# Redesigning a minibinder for an archaeal DUF371 protein

The target was a DUF371 domain-containing protein from Archaeoglobi; the sequence shown may be one domain of it.

Target sequence: MPREVIIAWGHPNITAKHPTTLEITKDEHLTPRGDCIIGVRASKAISDLPQEIKGCLCGGKKAMIVLYLPDYGMREVVTGFGSPRLTFTHPTDIVVRKSDYVCGRTLIIKADKAAADLSREMVRLLKDPSTELHFIIEV

The binder was a 71-residue minibinder.

Starting binder sequence: QQKVTFREFLDELDDESYNRAKRAIVEKIRALGGLDDFEEEDVDYYDLDDYFDRYFSKKSPSEILEELGLQ

The two are predicted to dock like this:
Amino acid sequence: MPREVIIAWGHPNITAKHPTTLEITKDEHLTPRGDCIIGVRASKAISDLPQEIKGCLCGGKKAMIVLYLPDYGMREVVTGFGSPRLTFTHPTDIVVRKSDYVCGRTLIIKADKAAADLSREMVRLLKDPSTELHFIIEV
Amino acid sequence: QQKVTFREFLDELDDESYNRAKRAIVEKIRALGGLDDFEEEDVDYYDLDDYFDRYFSKKSPSEILEELGLQ
């Protein structure tokens, strides 16, 4: 079972209020309008994913995203599906979508959770720039 | 570097204009035949940023407002 771990970090402007998307980015900057963002300074973007992960996702397989805060022993699980429409082209971002929209940032579609569905305690911890987030992809 | 310009434009919109930009972009995406079920709530800031980069590169803020009907 292919697995990939991406490390990202908190940011004071993380609000995680977007109702249908959840996203991590390599960028360091974030304003409150980026209400889908749950982690910044990510170690990898969609284009950096291993070919084995991309291949499974292109097959439309069910995927699990584990959002883990190791310093707090806190985790959430998001599930969704890959798609043959995925392109894996974006250089900085990864987005999880409840919708079935695919762009160059899209990792999975038909997800069961987005940013607004995460516990507010996890979101509060993610406002601290020193909070480490493990974005774990299991396909 | 150029991405900062579009993000500055988006960041300066008031909430009403920001939401109107989301509606306009959804309408344009649907007109291209891509996504009939794509709704305004499915649009995030980075979708707007990507759309502006694709379709409004080289345009001034005033030209973008005019084209979107946001004047």
């Amino acid at each position: 079972m292919p697995r990939e771990v991406i490390i990202a970090w908190g940011h004071p402007n993380i609000t995680a209020k977007h109702p249908t998307t959840l996203e991590i980015t390599k960028d360091e900057h974030l304003t409150p309008r980026g209400d889908c963002i749950i982690g910044v300074r990510a170690s990898k973007a969609i284009s950096d994913l291993p070919q084995e992960i991309k291949g499974c996702l292109c097959g439309g397989k069910k995927a699990m995203i584990v959002l883990y805060l190791p310093d707090y022993g806190m985790r959430e699980v998001v599930t969704g599906f890959g798609s043959p429409r995925l392109t894996f082209t974006h250089p900085t971002d990864i987005v999880v979508r409840k919708s079935d929209y695919v762009c160059g940032r899209t990792l999975i579609i038909k997800a069961d959770k987005a940013a607004a569905d995460l516990s507010r305690e996890m979101v509060r911890l993610l406002k601290d720039p020193s909070t480490e987030l493990h974005f774990i992809i299991e396909v | 570097q150029q991405k900062v310009t579009f993000r500055e434009f988006l960041d300066e919109l008031d909430d009403e204009s920001y939401n109107r930009a989301k509606r306009a972009i959804v309408e344009k995406i649907r007109a291209l035949g891509g996504l009939d079920d794509f709704e305004e709530e499915d649009v995030d800031y980075y979708d707007l940023d990507d759309y502006f980069d694709r379709y409004f590169s080289k345009k001034s803020p005033s030209e973008i407002l005019e084209e979107l009907g946001l004047q």

The site mixed strand residues (T21, E23, V95, R97) with loop residues (H18, P19, T20, L30, R33, G34, C36, I37, S99, Y101, C103, R105). Two features stood out: positive charge from R33, R97 and R105, and the exposed ring of Y101. E23 added a patch of negative charge.

The starting binder met R33 with helix 1 and the start of helix 2. L35 and F38 packed against Y101. The loop from E41 to D44 ran along H18, T20 and T21, and helix 3 brought Y46 to G34, C36 and I37, and D47 to R97 and R105.

Structures and binding effects alike were computed, the latter from how a structure prediction model scored each interface; nothing was measured. Each mutant was compared with the best design so far, the parent sequence.

## Trial 1: R7H + Y18R + E41I

Variant R7H + Y18R + E41I, scored against the target: a large predicted loss in affinity. The parent sequence stayed as it was.

In the parent, binder R7 on helix 1 formed a salt bridge with target D27, Y18 on helix 2 packed against R33, and the backbone of loop residue E41 hydrogen-bonded to T20. The model could not place the mutant reliably, so its new contacts are unknown. One plausible contributor was Y18R, which set a positive side chain where the target already offered R33. The three substitutions cannot be separated.

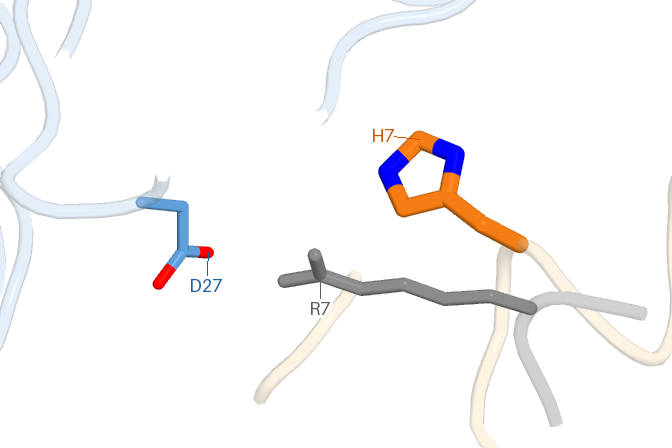
Close-up of R7H near target D27, laid onto the earlier design's pose, with the old side chain gray, the new one orange and the target blue. In every panel, a dashed line is a polar contact in that particular model; the description keeps to bonds found in a majority of the models.

## Trial 2: L10K + D42N + V43A

In silico, the L10K + D42N + V43A variant's predicted affinity declined steeply relative to the running best, and the parent sequence was kept.

L10, on helix 1, had offered its backbone to R33. In the loop, D42 hydrogen-bonded to T20 and packed against S99, while V43 used its backbone to reach H18. No trustworthy pose came back for the mutant. Lysine at position 10 probably brought unwelcome positive charge toward R33, but the loop substitutions may have mattered just as much.

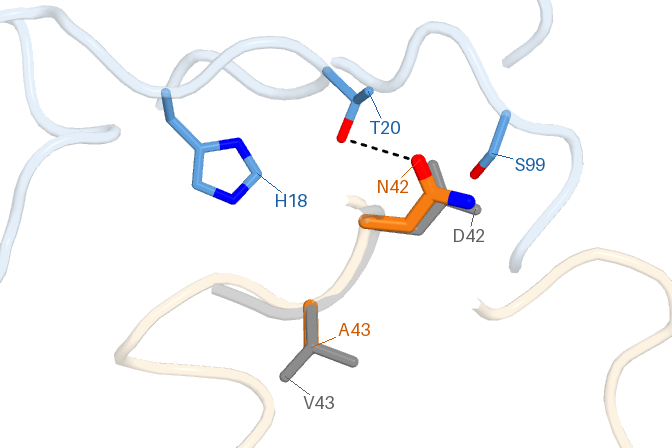
Close-up of D42N and V43A, with target residues H18, T20 and S99.

## Trial 3: D44N

The model predicted that D44N would render the binder stickier toward the target, a plain gain. This substitution was carried forward into the parent sequence.

Position 44 sits in the loop before helix 3. As aspartate, it packed against H18 and C36, hydrogen-bonded to T21 and formed a salt bridge with R105, but its negative charge also lay close to that of E23. Asparagine kept the packing and the bond to T21, gave up the salt bridge, and hydrogen-bonded to E23. The likely reason for the gain is that a neutral, polar side chain of similar size turned a repulsive neighbor into a partner.

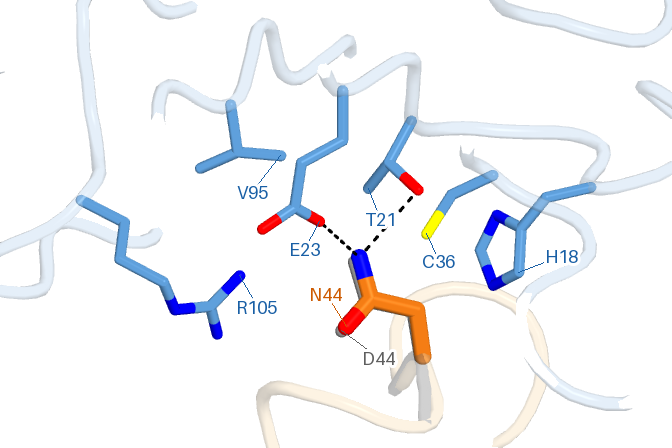
Close-up of D44N, with target residues H18, T21, E23, C36, V95 and R105.

## Trial 4: L10M + E41D + D47M

Variant L10M + E41D + D47M, scored against the target: a large predicted loss in affinity. None of it was kept.

M10 retained the backbone hydrogen bond to R33, so that contact was not the problem. D41, one carbon shorter than glutamate, made only loose contact with H18, P19 and T20. On helix 3, D47 had formed salt bridges with R97 and R105; M47 packed against Y101 instead. Losing a negative charge between those arginines probably hurt, although the shortened side chain at 41 could have contributed.

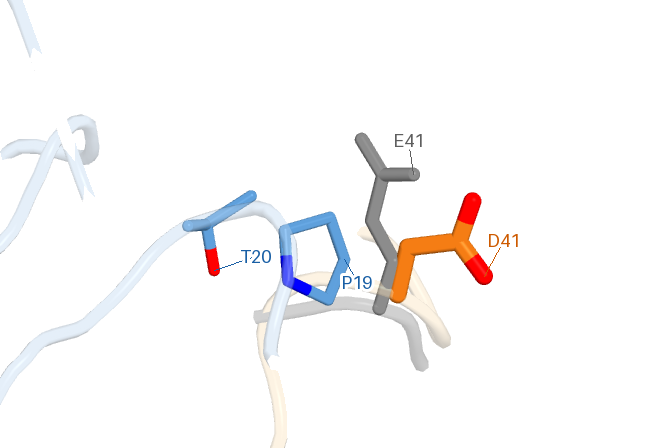
Close-up of E41D, with target residues P19 and T20.

## Trial 5: D14S + Y18Q + G33E

In silico, the D14S + Y18Q + G33E variant's predicted affinity improved over the running best by a plain margin. All three substitutions joined the parent sequence.

The contacts around R33 were rearranged. Y18 had packed against it, whereas Q18 scarcely met it; D14 had been only a loose neighbor, and S14 had no lasting contact. Nearby, D11 now formed a salt bridge with R33 and L10 packed against it, while the backbone bonds from L10 and L13 disappeared, as did R7's salt bridge with D27. On helix 2, E33 packed against Y101, which G33 had not reached. The new D11 salt bridge may have helped, but the three substitutions came together and none can claim the gain.

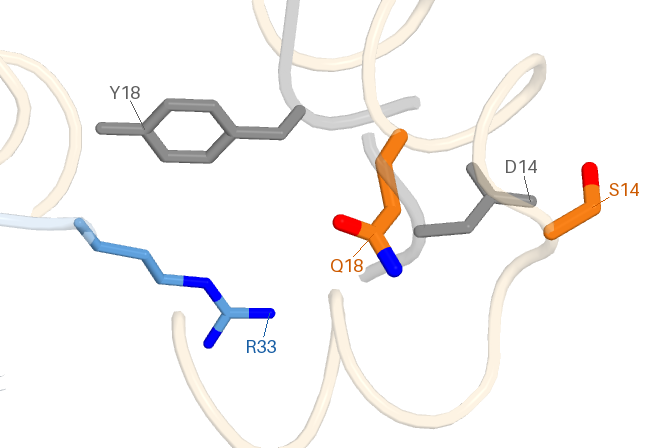
Close-up of D14S and Y18Q, with target residue R33.

## Trial 6: V43D + N44E + D47E

The model predicted that V43D + N44E + D47E would render the binder far less sticky toward the target. The parent sequence stood.

V43 had packed against Y101 and held H18 through its backbone, N44 had bonded to T21 and E23, and D47 had paired with R97 and R105. The mutant's pose was too uncertain to read. N44E returned a negative charge to the neighborhood of E23, a likely source of repulsion. D47E preserved the charge but lengthened the side chain, and its own effect remains hidden.

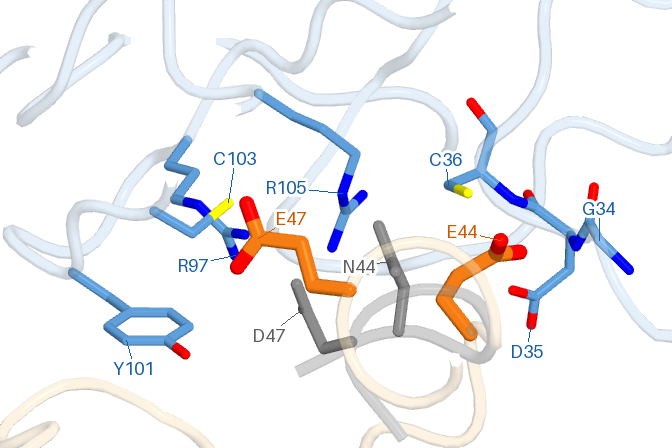
Close-up of N44E and D47E laid onto the earlier design's pose, with target residues including C36, R97, Y101 and R105.

## Trial 7: E33V + L35M + N44Q

Variant E33V + L35M + N44Q, scored against the target: a large predicted loss in affinity. The parent sequence was unchanged.

E33 and L35 both packed against Y101, and N44 filled its pocket beside H18, C36, T21 and E23. Again the model offered no dependable pose. Glutamine carries the same amide as asparagine on a longer chain, so the space at position 44 may be tight. That is only a suspicion, since two residues at Y101 changed as well.

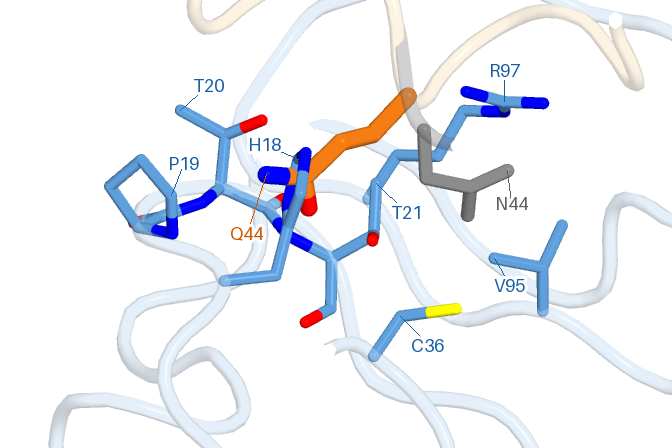
Close-up of N44Q laid onto the earlier design's pose, with target residues including H18, T21 and C36.

## Trial 8: Y46R

In silico, the Y46R variant's predicted affinity declined sharply relative to the running best, so Y46 remained.

This substitution was tested alone. On helix 3, the Y46 ring had packed against G34, C36 and I37. R46 kept I37 and formed salt bridges with E23, D27 and D93, but it lost G34 and C36 and put its positive charge near R105. On paper, the new salt bridges look attractive. The prediction suggests that they did not repay the lost aromatic packing and the added repulsion.

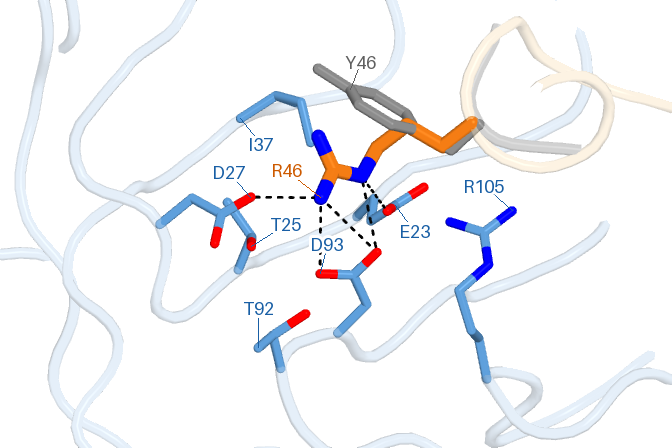
Close-up of Y46R, with target residues including E23, D27, I37, D93 and R105.

## Trial 9: D11Y + N44L + Y45K

The model predicted that D11Y + N44L + Y45K would render the binder far less sticky toward the target. It was not adopted.

D11 had formed the salt bridge with R33, and Y45, on helix 3, had packed against the same arginine. N44 had hydrogen-bonded to T21 and E23. No reliable pose emerged. The likeliest trouble was charge: D11Y removed a negative partner of R33 and Y45K added a positive neighbor. Leucine at 44 also could not replace asparagine's side-chain hydrogen bonds.

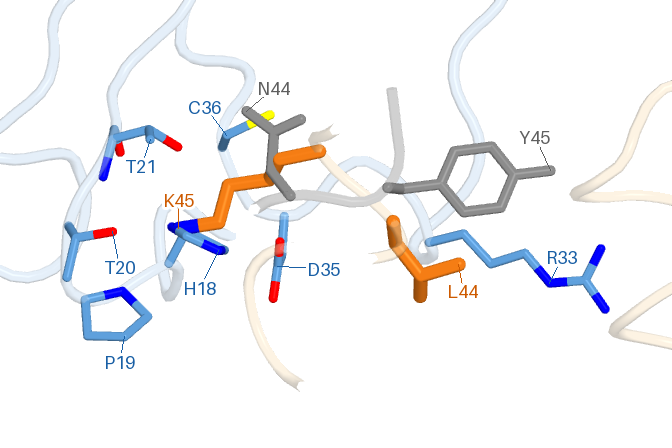
Close-up of N44L and Y45K laid onto the earlier design's pose, with target residues including H18, T21, R33 and C36.

## Trial 10: Q18D

Variant Q18D, scored against the target: a large predicted loss in affinity. Q18 stayed in the parent sequence.

This result resists explanation. Q18 had only grazed R33, and D18 made no lasting contact at all, even though a negative charge near an arginine would seem welcome. Elsewhere, E41 stopped packing against P19. These small changes do not account for so large a drop.

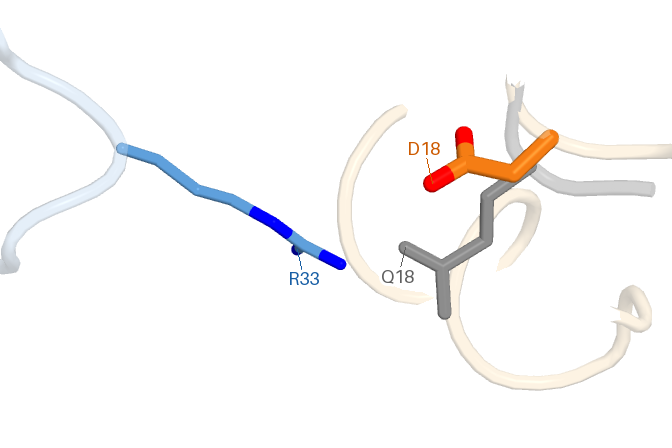
Close-up of Q18D, with target residue R33.

## Trial 11: L10V + D11N + F38L

In silico, the L10V + D11N + F38L variant's predicted affinity declined relative to the running best, a plain loss rather than a large one. The parent sequence was retained.

L10 had packed against R33, but the shorter V10 did not hold it. N11 still hydrogen-bonded to R33, without the charge that had made a salt bridge. In the loop, F38 had packed its ring against Y101, while L38 made only slight contact with Y101 and S99. Each substitution weakened a contact, which probably explains the loss jointly, though not how it was shared.

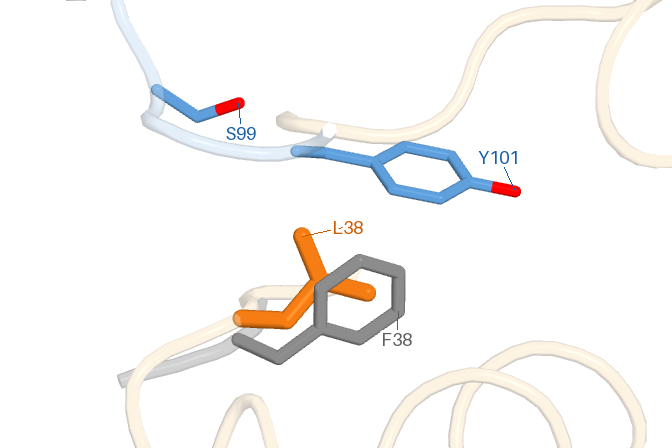
Close-up of F38L, with target residues S99 and Y101.

## Trial 12: Y51I

The model predicted that Y51I would render the binder far less sticky toward the target. Y51 was kept.

Y51, on helix 3, had no lasting contact with the target in the parent, and the mutant's pose was unreliable. The contacts therefore do not explain the loss. Perhaps the tyrosine supports the binder's own shape, but that is untested.

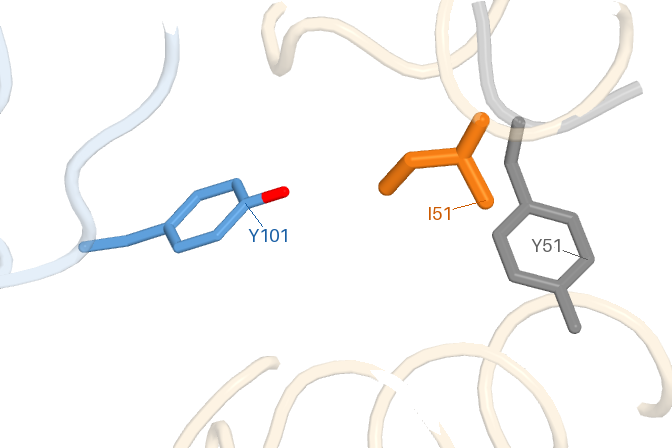
Close-up of Y51I laid onto the earlier design's pose, with target residue Y101.

## Trial 13: E41L + N44R + D47V

Variant E41L + N44R + D47V, scored against the target: a large predicted loss in affinity. The parent sequence carried on unchanged.

E41 had packed against P19 and T20, N44 had bonded to T21 and E23, and D47 had paired with R97 and R105. The mutant could not be placed with confidence. D47V erased the negative charge facing the arginines, a probable contributor, but the other substitutions also altered contact positions.

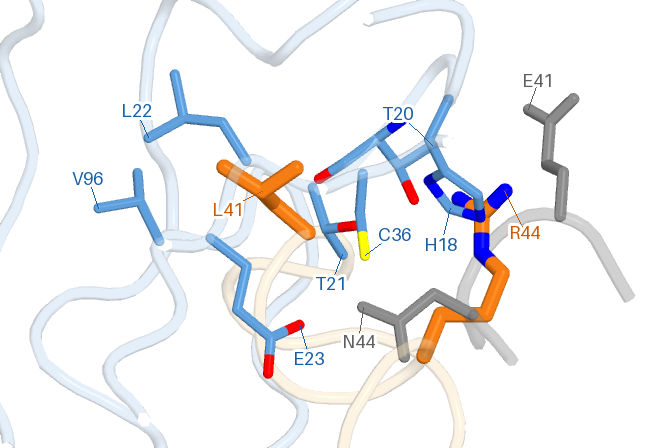
Close-up of E41L and N44R laid onto the earlier design's pose, with target residues including H18, T20, T21, E23 and C36.

## Trial 14: E41R

In silico, the E41R variant's predicted affinity was on par with the running best. The parent sequence kept E41.

Reversing the charge changed little here. R41 still packed against P19 and T20, and its backbone still hydrogen-bonded to T20. Only the neighboring backbone bond from D42 to R97 was lost. The contact at position 41 apparently does not depend on the sign of the charge.

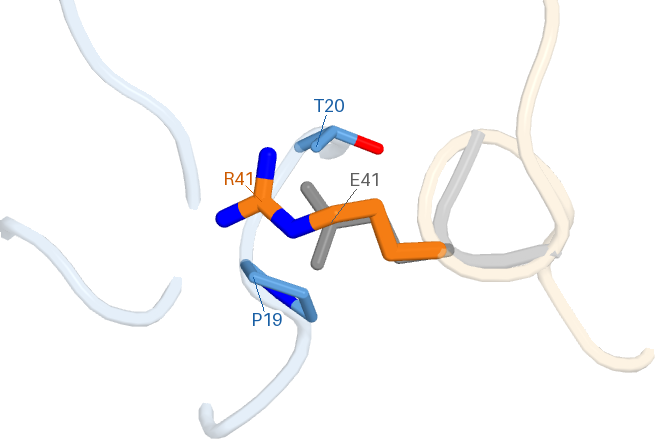
Close-up of E41R, with target residues P19 and T20.

## Trial 15: D50Q

The model predicted that D50Q would render the binder about as sticky toward the target as before. D50 remained.

In the starting design, D50 on helix 3 had formed a salt bridge with R105, but in the current parent that contact was no longer steady. Q50 merely grazed R105. With little left to lose at this position, the even result made sense. E33's packing on Y101 and E41's on P19 also vanished, so neither seems indispensable by itself.

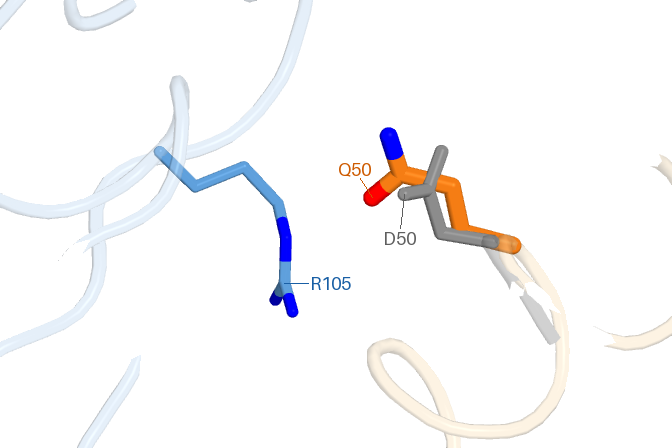
Close-up of D50Q, with target residue R105.

## Trial 16: F56E

Variant F56E, scored against the target: a large predicted loss in affinity. F56 was kept.

Position 56, on helix 3, touched the target neither before nor after. Some contacts shifted elsewhere: L10 lost R33 and D42 lost its backbone bond to R97, while E41's backbone gained H18. These do not clearly explain the size of the drop. A charged side chain in place of a greasy ring may have disturbed the binder's own packing.

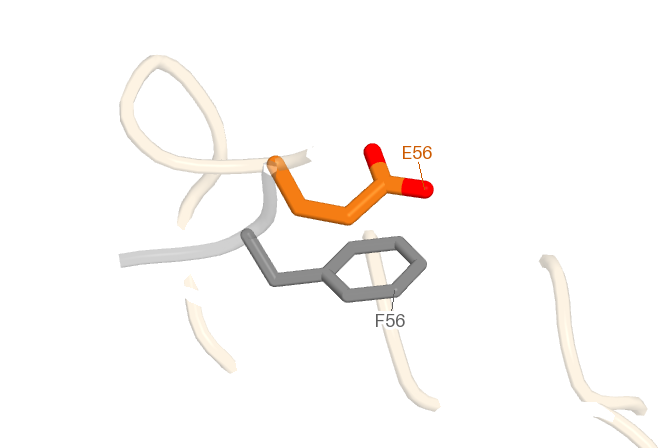
Close-up of F56E, with the old binder laid onto the new pose and no target residue close enough to be drawn.

## Trial 17: R7A + L10I + D47F

In silico, the R7A + L10I + D47F variant's predicted affinity declined steeply relative to the running best. The parent sequence was held.

R7 by now only brushed R33, L10 packed against it, and D47 bridged to R97 and R105. No dependable pose was available for the mutant. Phenylalanine at 47 could not supply the lost negative charge, a likely part of the problem, with L10I still a possible accomplice.

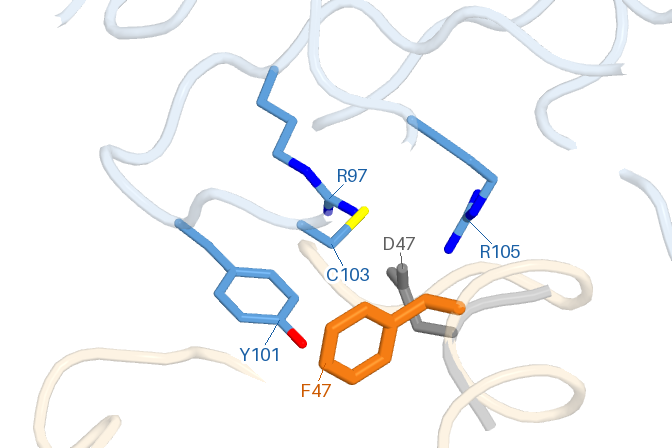
Close-up of D47F laid onto the earlier design's pose, with target residues R97, Y101, C103 and R105.

## Trial 18: D11N + E41F + D47Y

The model predicted that D11N + E41F + D47Y would render the binder far less sticky toward the target. The parent sequence was again retained.

D11 had paired with R33, E41 had packed against P19 and T20, and D47 had paired with R97 and R105. The mutant's pose was not trustworthy. D11N and D47Y together removed negative charges that had faced arginines, which probably hurt, while the effect of E41F could not be isolated.

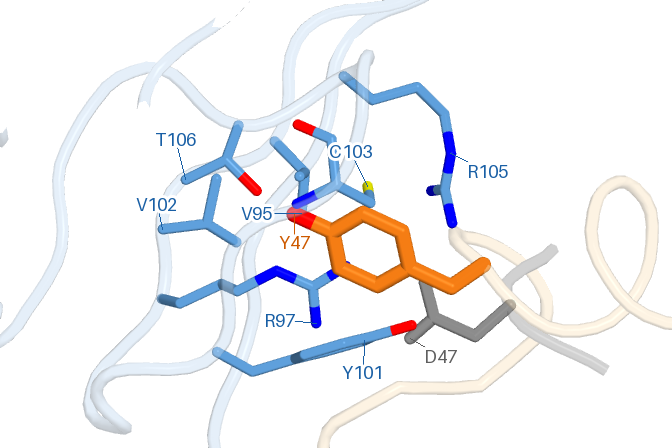
Close-up of D47Y laid onto the earlier design's pose, with target residues including R97, Y101, C103 and R105.

## The best design, and what this target wants

The best design overall was the starting sequence plus D14S, Y18Q, G33E and D44N. Its predicted affinity was far better than that of the start, and its modelled interface was confident.

Best binder sequence: QQKVTFREFLDELSDESQNRAKRAIVEKIRALEGLDDFEEEDVNYYDLDDYFDRYFSKKSPSEILEELGLQ

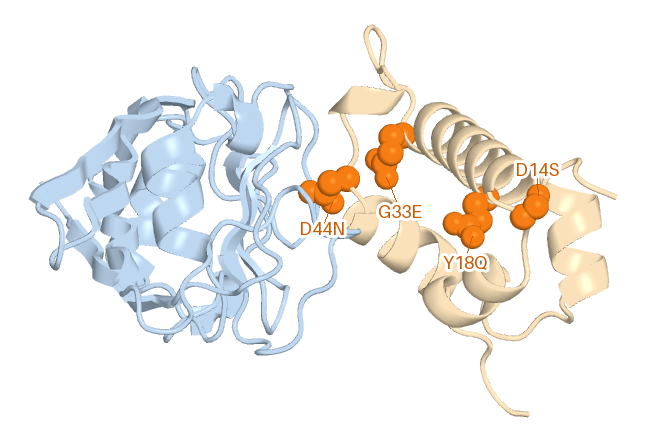
The whole final complex, with the target pale blue, the binder pale orange and the side chains that differ from the start shown as orange spheres.

The predictions favor negative charge opposite the target's arginines. D11 faces R33, and D47 faces R97 and R105. Every replacement tried at 47 accompanied a large loss, even glutamate, but always alongside other substitutions, so the case for aspartate is strong rather than proven.

Position 44 favors a small, neutral, polar side chain. Asparagine beat aspartate in a direct comparison beside T21 and E23. Glutamate, glutamine, leucine and arginine all appeared in losing combinations, so their individual costs are unknown.

Aromatic and greasy contacts matter too. Y46 should stay aromatic against G34, C36 and I37, since arginine there was predicted to be costly on its own. L35, F38 and V43 cover Y101, and L10 and Y45 pack against R33; the evidence for keeping them is suggestive, because they were changed only in company.

Position 41 is more forgiving: arginine matched glutamate while preserving the contacts with P19 and T20. Position 50 also tolerated a neutral substitution.

What the predictions advise against is extra positive charge near R33 or R105, negative charge beside E23, and casual changes at Q18, Y51 and F56. Those last positions touch the target little or not at all, yet single substitutions there carried large predicted losses. A residue away from the interface is not necessarily a free one.